# Minibinder mutations against a cyanobacterial SET domain methyltransferase

The starting design is an 89-residue helical minibinder set against a SET domain-containing protein-lysine N-methyltransferase from Cyanobacteriota. Every structure and outcome here is computed, and none comes from an assay.

Target sequence, possibly one domain of the protein: MNVQPKNHVILKETPDKGIGVFAAKPFEKGETVLVGRGIQVLSTRTLHSIQTNFERHVLLDEPAIFLNHCCSPNVGVRNNSEGGYDFVSLVKIAEGDEIVYDYETTETAFAGQFQCQCGSPNCRKQLRGFFWLPREVRERYGDFIADYLKSNP

Starting binder: MSEELEKKAEKLLKKIRKVKKKLPEEKEVLKEAFELLNEYNKLGVPPAQTFLDLVGRLMFEYEKLADEEGPVEEVLEPYEEFMKNGPYN

Computed backbone of the complex, before any changes:
Amino acid sequence: MNVQPKNHVILKETPDKGIGVFAAKPFEKGETVLVGRGIQVLSTRTLHSIQTNFERHVLLDEPAIFLNHCCSPNVGVRNNSEGGYDFVSLVKIAEGDEIVYDYETTETAFAGQFQCQCGSPNCRKQLRGFFWLPREVRERYGDFIADYLKSNP
Amino acid sequence: MSEELEKKAEKLLKKIRKVKKKLPEEKEVLKEAFELLNEYNKLGVPPAQTFLDLVGRLMFEYEKLADEEGPVEEVLEPYEEFMKNGPYN
């Protein structure tokens, strides 16, 4: 069990997604839940990377690197000055809740198959990337979309 | 087959890079792009990441332009076919 008091989240095994990031305390809407810092720059997408520009991917530091996807997320992304993303609560989060964001708010497009079984009522089933998100979904995130996708998508 | 599809994609990618921001031109290129993506779906072969990115960006631009000038129905049908079948199934 990994406990990180500074970030107030912990790592736990999940039944179907490997390791996930979980709240170790409650969070209010608008609170920064986790700061993810870019520790390695990659030119192409990998299993654990997050996209920060059209041909720029990074590995975030632990525990952010272990954040899983949900089509109805409880955190949104905001670019930070550490080469990565802050993860900001979109709703109240209870202690013990898994912290999840929508991968399609940072990734342009997925060339391969990416199946989603997040179980939410509005699960998109297949993740295709930001450019393929329905317009109404994109708009619901407001500013919680990677900056490079907002200025020139 | 797959090689032929990749040649079509390269040709269309050059069109996408040159297309003017006018509804008739963007509509024609998008229709052609989605028809090609539907061919990728039938073969179960993923398109190149660059091609998929540029089609997505063009669709994004087209949606904005079409909201100001008129309906998008002629692009929507092949787009909806692509979205229903998944990009590579």

The binder lies mostly across target loops, using helices 3 and 4 and its tail. Its F34, L52, V55, Y79, F82 and M83 gather around target W132. Binder R57 meets target F54, F131 and P153, while F60 meets target F130, R138 and P153. Binder Q49 and Y88 hydrogen-bond to the backbone of the target's A109–A111 loop, and binder E63 and D67 form salt bridges with target R138 and R135, respectively. Below, residues belong to the binder unless marked as the target's.

Mutant 1. L23D changes a loop residue with no lasting target contact, and E63Q changes the helix 3 glutamate paired with target R138. The pair is expected to enhance affinity and becomes the current lead. The pose shifts: Q63 and M59 rest on target F131, L54 meets target E55, and R17 forms a salt bridge with that glutamate. F34 leaves target W132, and D53 loses a hydrogen bond to target T108. A neutral amide may suit the aromatic surface better, though D23, still away from the target, could also contribute.

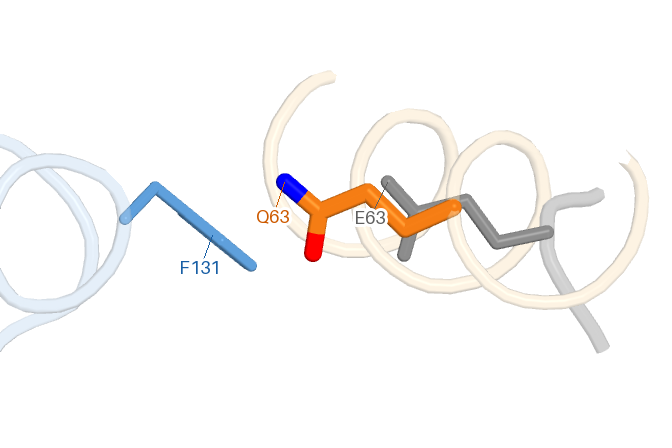
E63Q beside target F131, with the old binder laid onto the new pose; the old side chain is gray, the new one orange and target residues blue. Here and below, any dashes link polar atoms that lie close in one sampled model; the discussion ignores those that don't recur across predictions.

Mutant 2. Q49R and D53Y both fall in helix 3, where Q49 touches target R45, and D53 lies against target F54 and E55 and hydrogen-bonds to target H57. This mutant comes out behind in the prediction. R49 finds no stable partner, while Y53 contacts target T44 and H57 and moves its hydrogen bond to the backbone of target S43. Repulsion between R49 and target R45, or loss of the aspartate's bond, may be responsible.

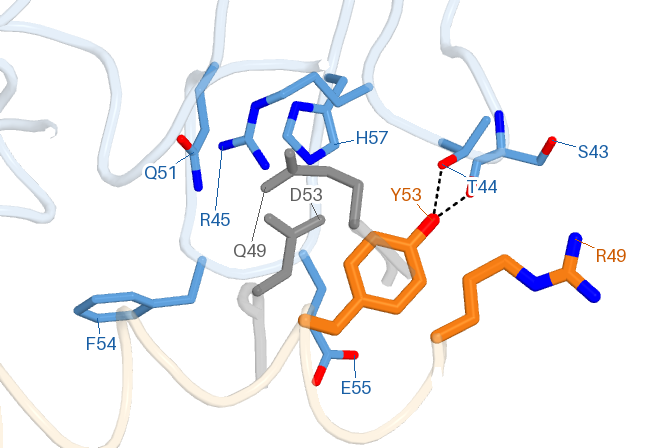
D53Y and Q49R among target S43, T44, R45 and H57.

Mutant 3. T50H alters a helix 3 residue without a target partner, and G86E replaces a tail glycine whose backbone bonds to target R128 and W132. Predicted binding is about the same, and the current lead stays. H50 grazes target T44 and E86 grazes target Q126. P87 trades target W132 for Q126, and N85 gains a backbone bond to target R128, so the tail's new contacts may offset its losses.

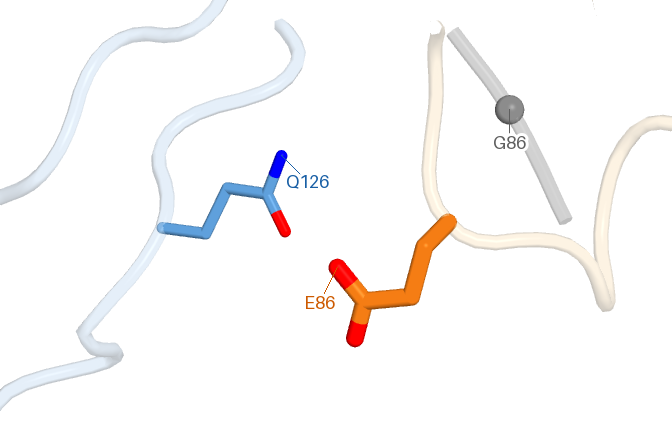
G86E near target Q126, with the old binder laid onto the new pose.

Mutant 4. R57M changes a helix 3 residue lying against target F54, and Y88T changes a tail residue lying against target G112. The result is a predicted gain, and both mutations enter the current lead. M57 keeps the contact with target F54, while T88 only brushes target G112. M83 reaches target F131, and G86 loses its bond to target R128. Methionine plausibly offers the aromatic ring a hydrophobic partner without a charge to accommodate, but neither mutation is tested alone.

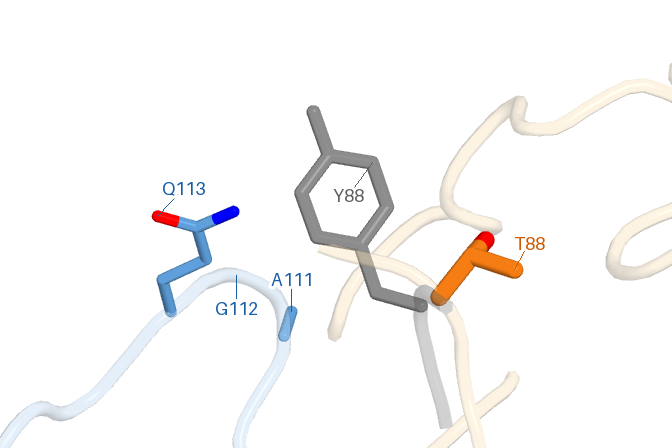
Y88T beside target A111, G112 and Q113.

Mutant 5. L52K, D53N and F82R come together. L52 sits on target A109 and A111, D53 contacts target E55 and H57, and F82, in helix 4, leans on target W132. The combination is predicted to impair binding severely. No reliable pose emerges, so new contacts cannot be read. Placing positive charges at two hydrophobic contacts is a likely cause.

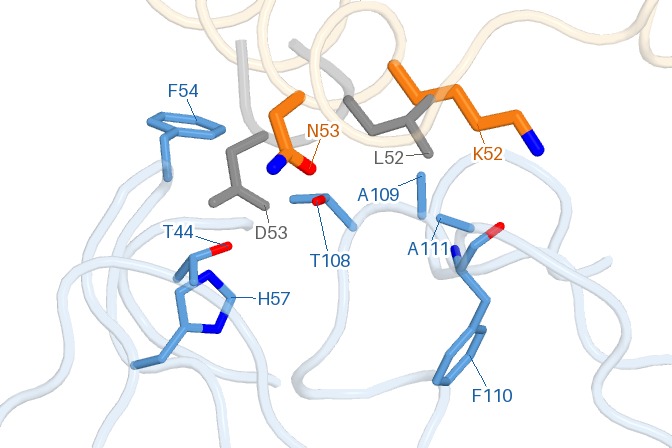
D53N and L52K near target H57, A109 and A111, with the mutant laid onto the earlier pose.

Mutant 6. G56T, M57S and K84D replace a glycine that skims target F54, T108 and F131, the methionine on target F54, and a lysine just reaching target R128. A large predicted loss follows, and the binder cannot be placed with confidence. Threonine may crowd a spot where helix 3 passes close to the target, while serine offers little hydrophobic surface. The share of each mutation is unknown.

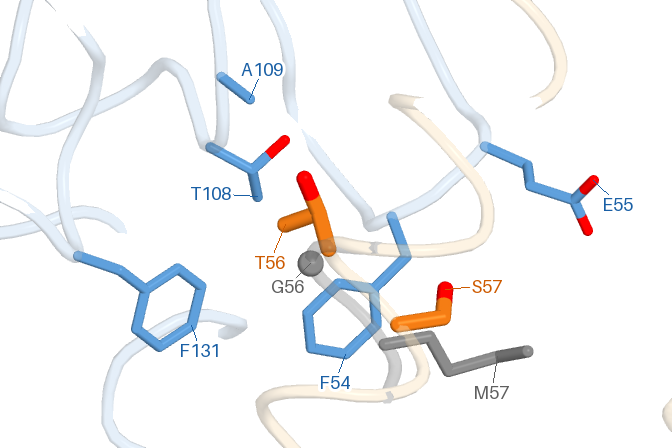
G56T and M57S near target F54, T108 and F131, with the mutant laid onto the earlier pose.

Mutant 7. L58A and E61Y change helix 3 residues with no persistent target contact, and T88Y restores tyrosine where threonine brushes target G112. This mutant comes out ahead in the prediction and is now the current lead. Y88 covers target A111 and G112, and P47 also reaches target A111. Q49 moves from target R45 to T44 and gives up its bonds to the target backbone, while D53 sits near the like charge of target E55. Better cover of the target loop may explain the gain, though A58 and Y61, both still off the interface, could act indirectly.

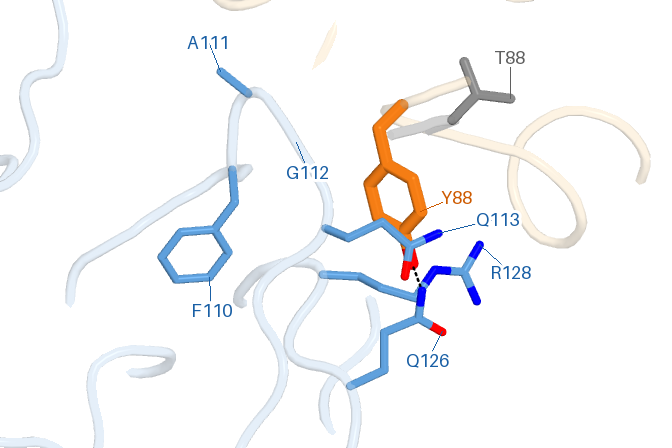
T88Y beside target F110, A111, G112 and Q113.

Mutant 8. P47F and P87M replace two loop prolines, the first on target A111 and the second on target A109 and W132, while Y61P changes a residue without a target partner. Together they are expected to reduce affinity sharply, and the pose is uncertain. Proline lacks the amide hydrogen a helix relies on, so P61 may distort helix 3. The two loops may also lose useful stiffness.

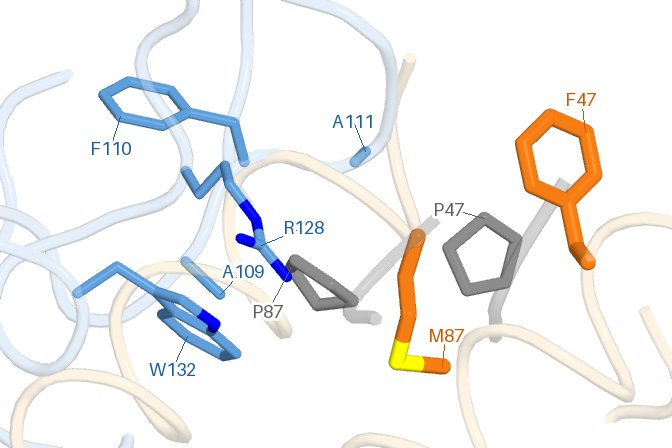
P87M and P47F near target A109, A111 and W132, with the mutant laid onto the earlier pose.

Mutant 9. F60M changes the helix 3 ring nestled among target F54, F131, S151 and P153, and Y88V changes the ring over target A111 and G112. The mutant falls far behind in the prediction, with no dependable placement. Flexible methionine and short valine probably cannot replace two broad aromatic faces, although their effects are not separated.

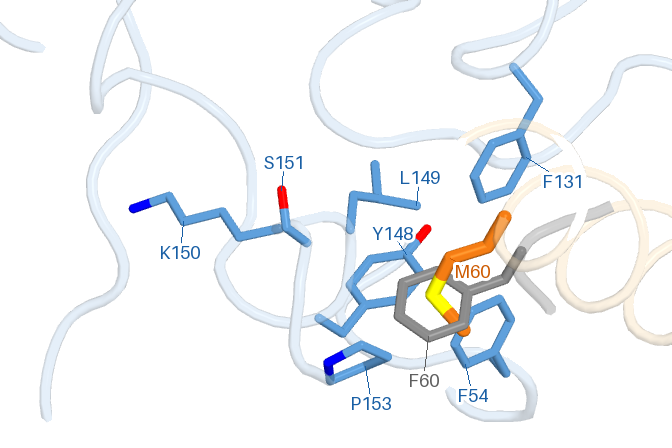
F60M among target F54, F131, S151 and P153.

Mutant 10. Q63N shortens the glutamine resting on target F131, and N85K changes a helix 4 residue in glancing contact with target R128. The predicted loss is large. N63 now scarcely reaches target F131, and K85 remains at the edge of target R128. Reduced packing at position 63 and a positive charge near the arginine are both plausible costs.

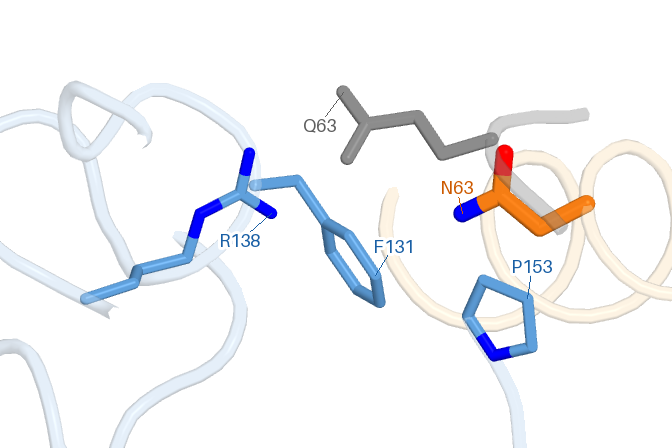
Q63N beside target F131, R138 and P153.

Mutant 11. V29I alters a helix 2 residue off the interface, and P47Y replaces the proline on target A111. The prediction is essentially level, and neither mutation is kept. Neither new side chain holds a target contact, but G86 gains a backbone bond to target W132, and Y88 bonds to the backbone of target A111. The proline's contact appears dispensable, or else these bonds make up for it.

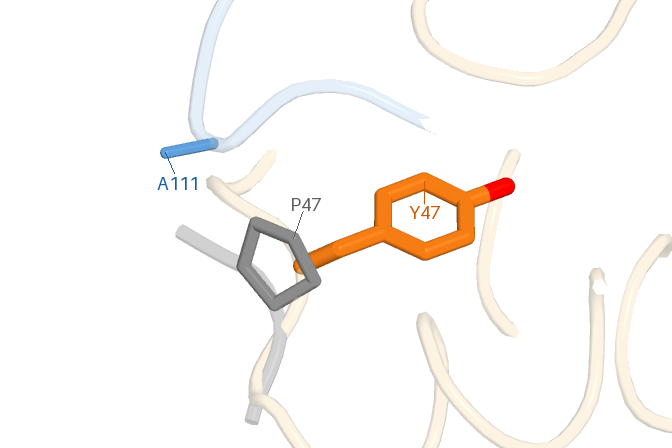
P47Y near target A111.

Mutant 12. Y61D, K84G and Y88G replace a tyrosine off the interface, the lysine grazing target R128, and the tyrosine covering target A111 and G112. They are predicted to impair binding greatly, and no trustworthy complex results. Glycine removes the ring at position 88, and two new glycines may loosen the end of helix 4 and the tail. An indirect cost from D61 is also possible.

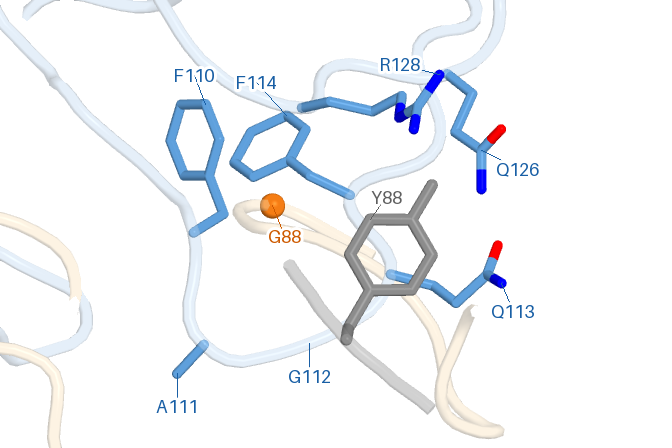
Y88G near target A111, G112 and Q113, with the mutant laid onto the earlier pose.

Mutant 13. F82G and K84G change two helix 4 residues, one pressed against target W132 and the other lightly touching target R128. Expected affinity drops steeply, and the model settles on no convincing pose. The likely reasons are the missing aromatic partner for the tryptophan and a helix weakened by two glycines.

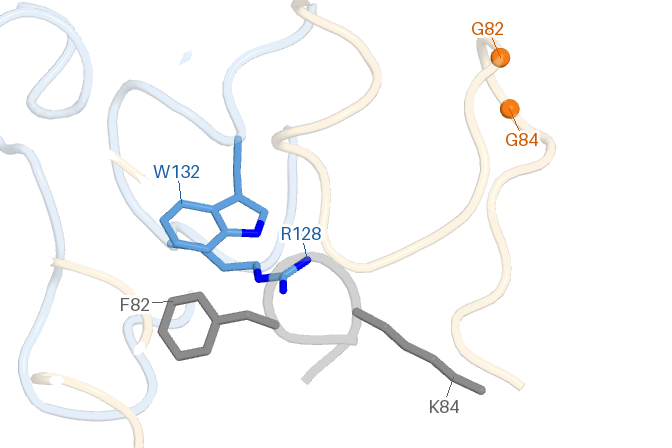
F82G and K84G near target R128 and W132, with the mutant laid onto the earlier pose.

Mutant 14. A58L and Q63E restore two starting residues, where A58 has no target partner and Q63 rests on target F131. This mutant comes out far behind in the prediction. Yet E63 keeps that contact and adds a salt bridge to target R138, and D53 regains its bond to target H57. L58 stays off the interface, and P47 leaves target A111. The contacts do not explain so large a loss. A cost for partly burying the glutamate would fit mutant 1, while an indirect cost of leucine would fit mutant 7.

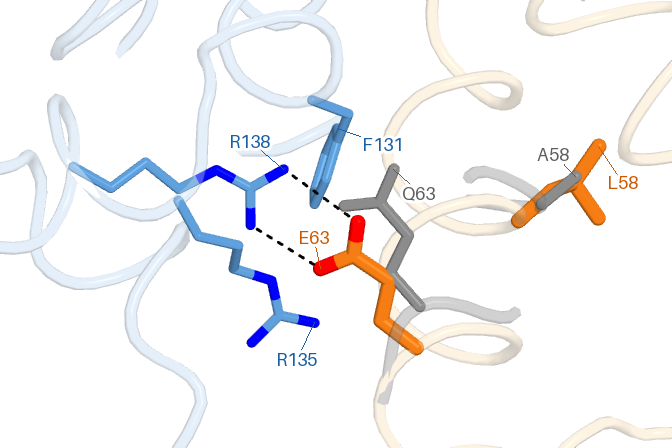
Q63E and A58L with target F131, R135 and R138.

Mutant 15. F60M and F82L exchange two phenylalanines for other hydrophobic residues. F60 contacts target F54, F131, S151 and P153, and F82 contacts target W132. The pair is expected to reduce affinity greatly and leaves the binder's position unresolved. Hydrophobicity alone seems insufficient at one or both sites, perhaps because a flat ring fits the target's aromatic residues better.

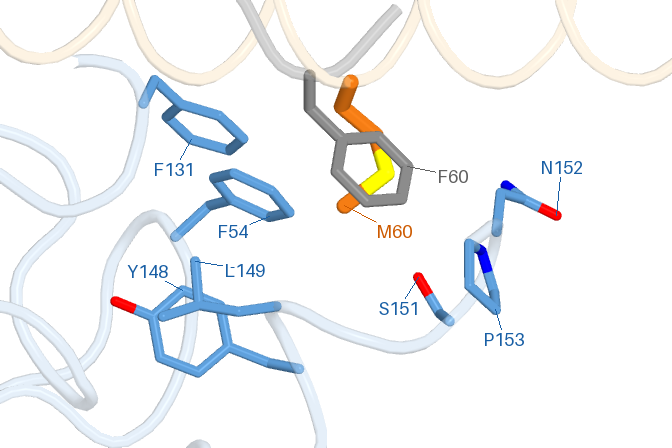
F60M with target F54, F131, S151 and P153.

Mutant 16. P47Y changes the proline touching target A111, and F60I changes the ring that spans target F54, F131, S151 and P153. The outcome is a large predicted loss. Y47 has no lasting contact, and I60 keeps target F54 and F131 but misses target S151 and P153. M59 also leaves target W132. Since P47Y is tolerated in mutant 11, F60I is the likelier cause, probably because isoleucine cannot fill the same space.

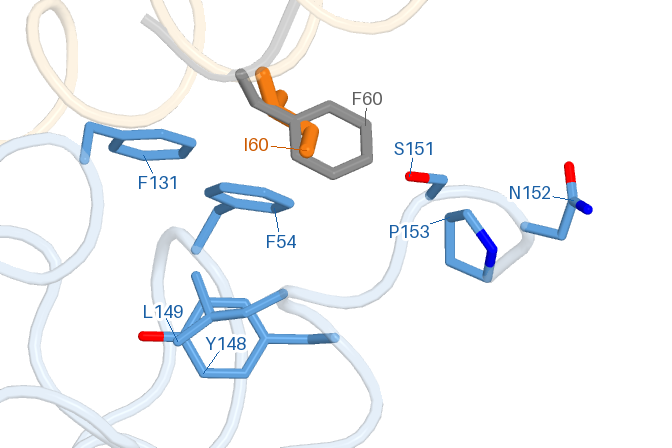
F60I among target F54, F131, S151 and P153.

Mutant 17. Q63M, F82M and M83I alter the glutamine on target F131 and two residues against target W132, of which M83 also makes backbone bonds to target R128 and W132. The prediction puts this mutant far behind, without a credible pose. Losing the F82 ring may matter, and β-branched isoleucine may disturb the end of helix 4, but no single mutation can be blamed.

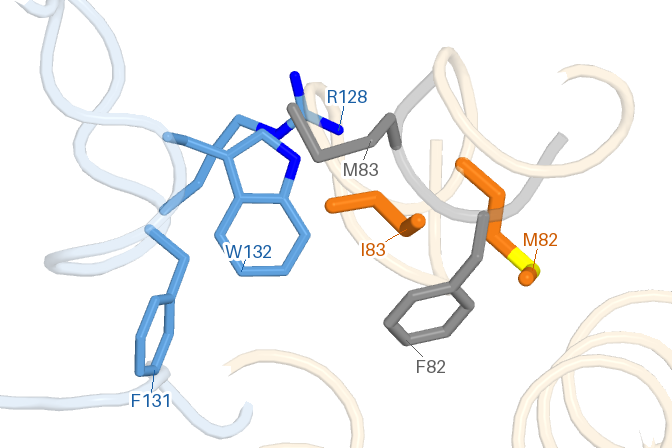
M83I and F82M near target R128, F131 and W132, with the mutant laid onto the earlier pose.

Mutant 18. D53N neutralizes the aspartate beside target E55, and M57K replaces the methionine on target F54. Predicted affinity hardly changes, so the current lead stands. Both new residues keep those partners, P87 reaches target R128, and Y88 touches target F110 and bonds to its backbone. Lysine's long hydrocarbon stem may stand in for methionine, or relief of repulsion at position 53 may offset a cost at 57. The result also makes D53N a less likely cause of the loss in mutant 5.

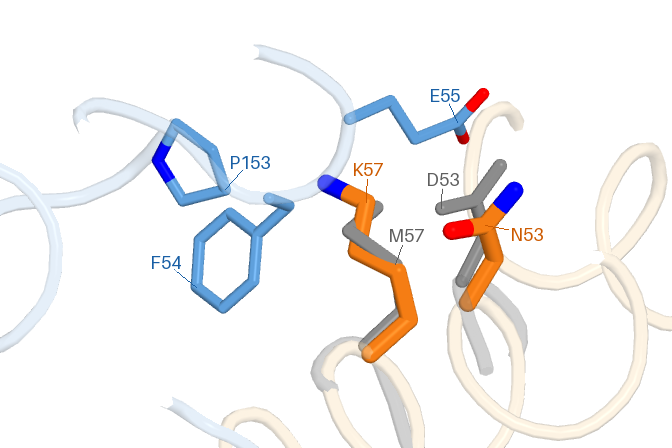
D53N and M57K with target F54, E55 and P153.

The best design overall is mutant 7, which carries L23D, R57M, L58A, E61Y and E63Q, with tyrosine back at position 88. It comes out far ahead of the starting design in the prediction, and its interface is modelled with confidence.

Final binder: MSEELEKKAEKLLKKIRKVKKKDPEEKEVLKEAFELLNEYNKLGVPPAQTFLDLVGMAMFYYQKLADEEGPVEEVLEPYEEFMKNGPYN

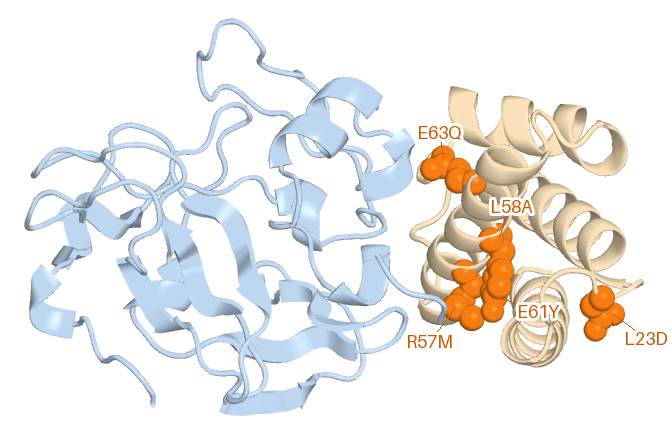
The whole final complex, with the target pale blue, the binder pale orange and side chains that differ from the start as orange spheres.

The predictions favor a binder that covers the target's aromatic residues F54, F131 and W132. They favor phenylalanine at position 60, spanning target F54, F131, S151 and P153, and at position 82 against target W132. Every mutant that replaces either ring falls far behind, although each carries other mutations too. V55, M59, M83 and P87 complete the hydrophobic surface around the tryptophan, while M83 and G86 hold target R128 through backbone hydrogen bonds.

Around this core, the predictions favor glutamine at 63, neutral and long enough to reach target F131, and a long side chain such as methionine or lysine at 57. Aspartate or asparagine serves at 53, with R17 pairing with the nearby target E55. Tyrosine at 88 covers target A111 and G112, though threonine also appears in an improved design. The changes to avoid, all inferred from combined mutations, are positive charges at 52 and 82, added bulk at 56, proline within helix 3, and new glycines in helix 4. A salt bridge from position 63 to target R138 is no assurance of better predicted binding, since the design without it comes out ahead in both comparisons.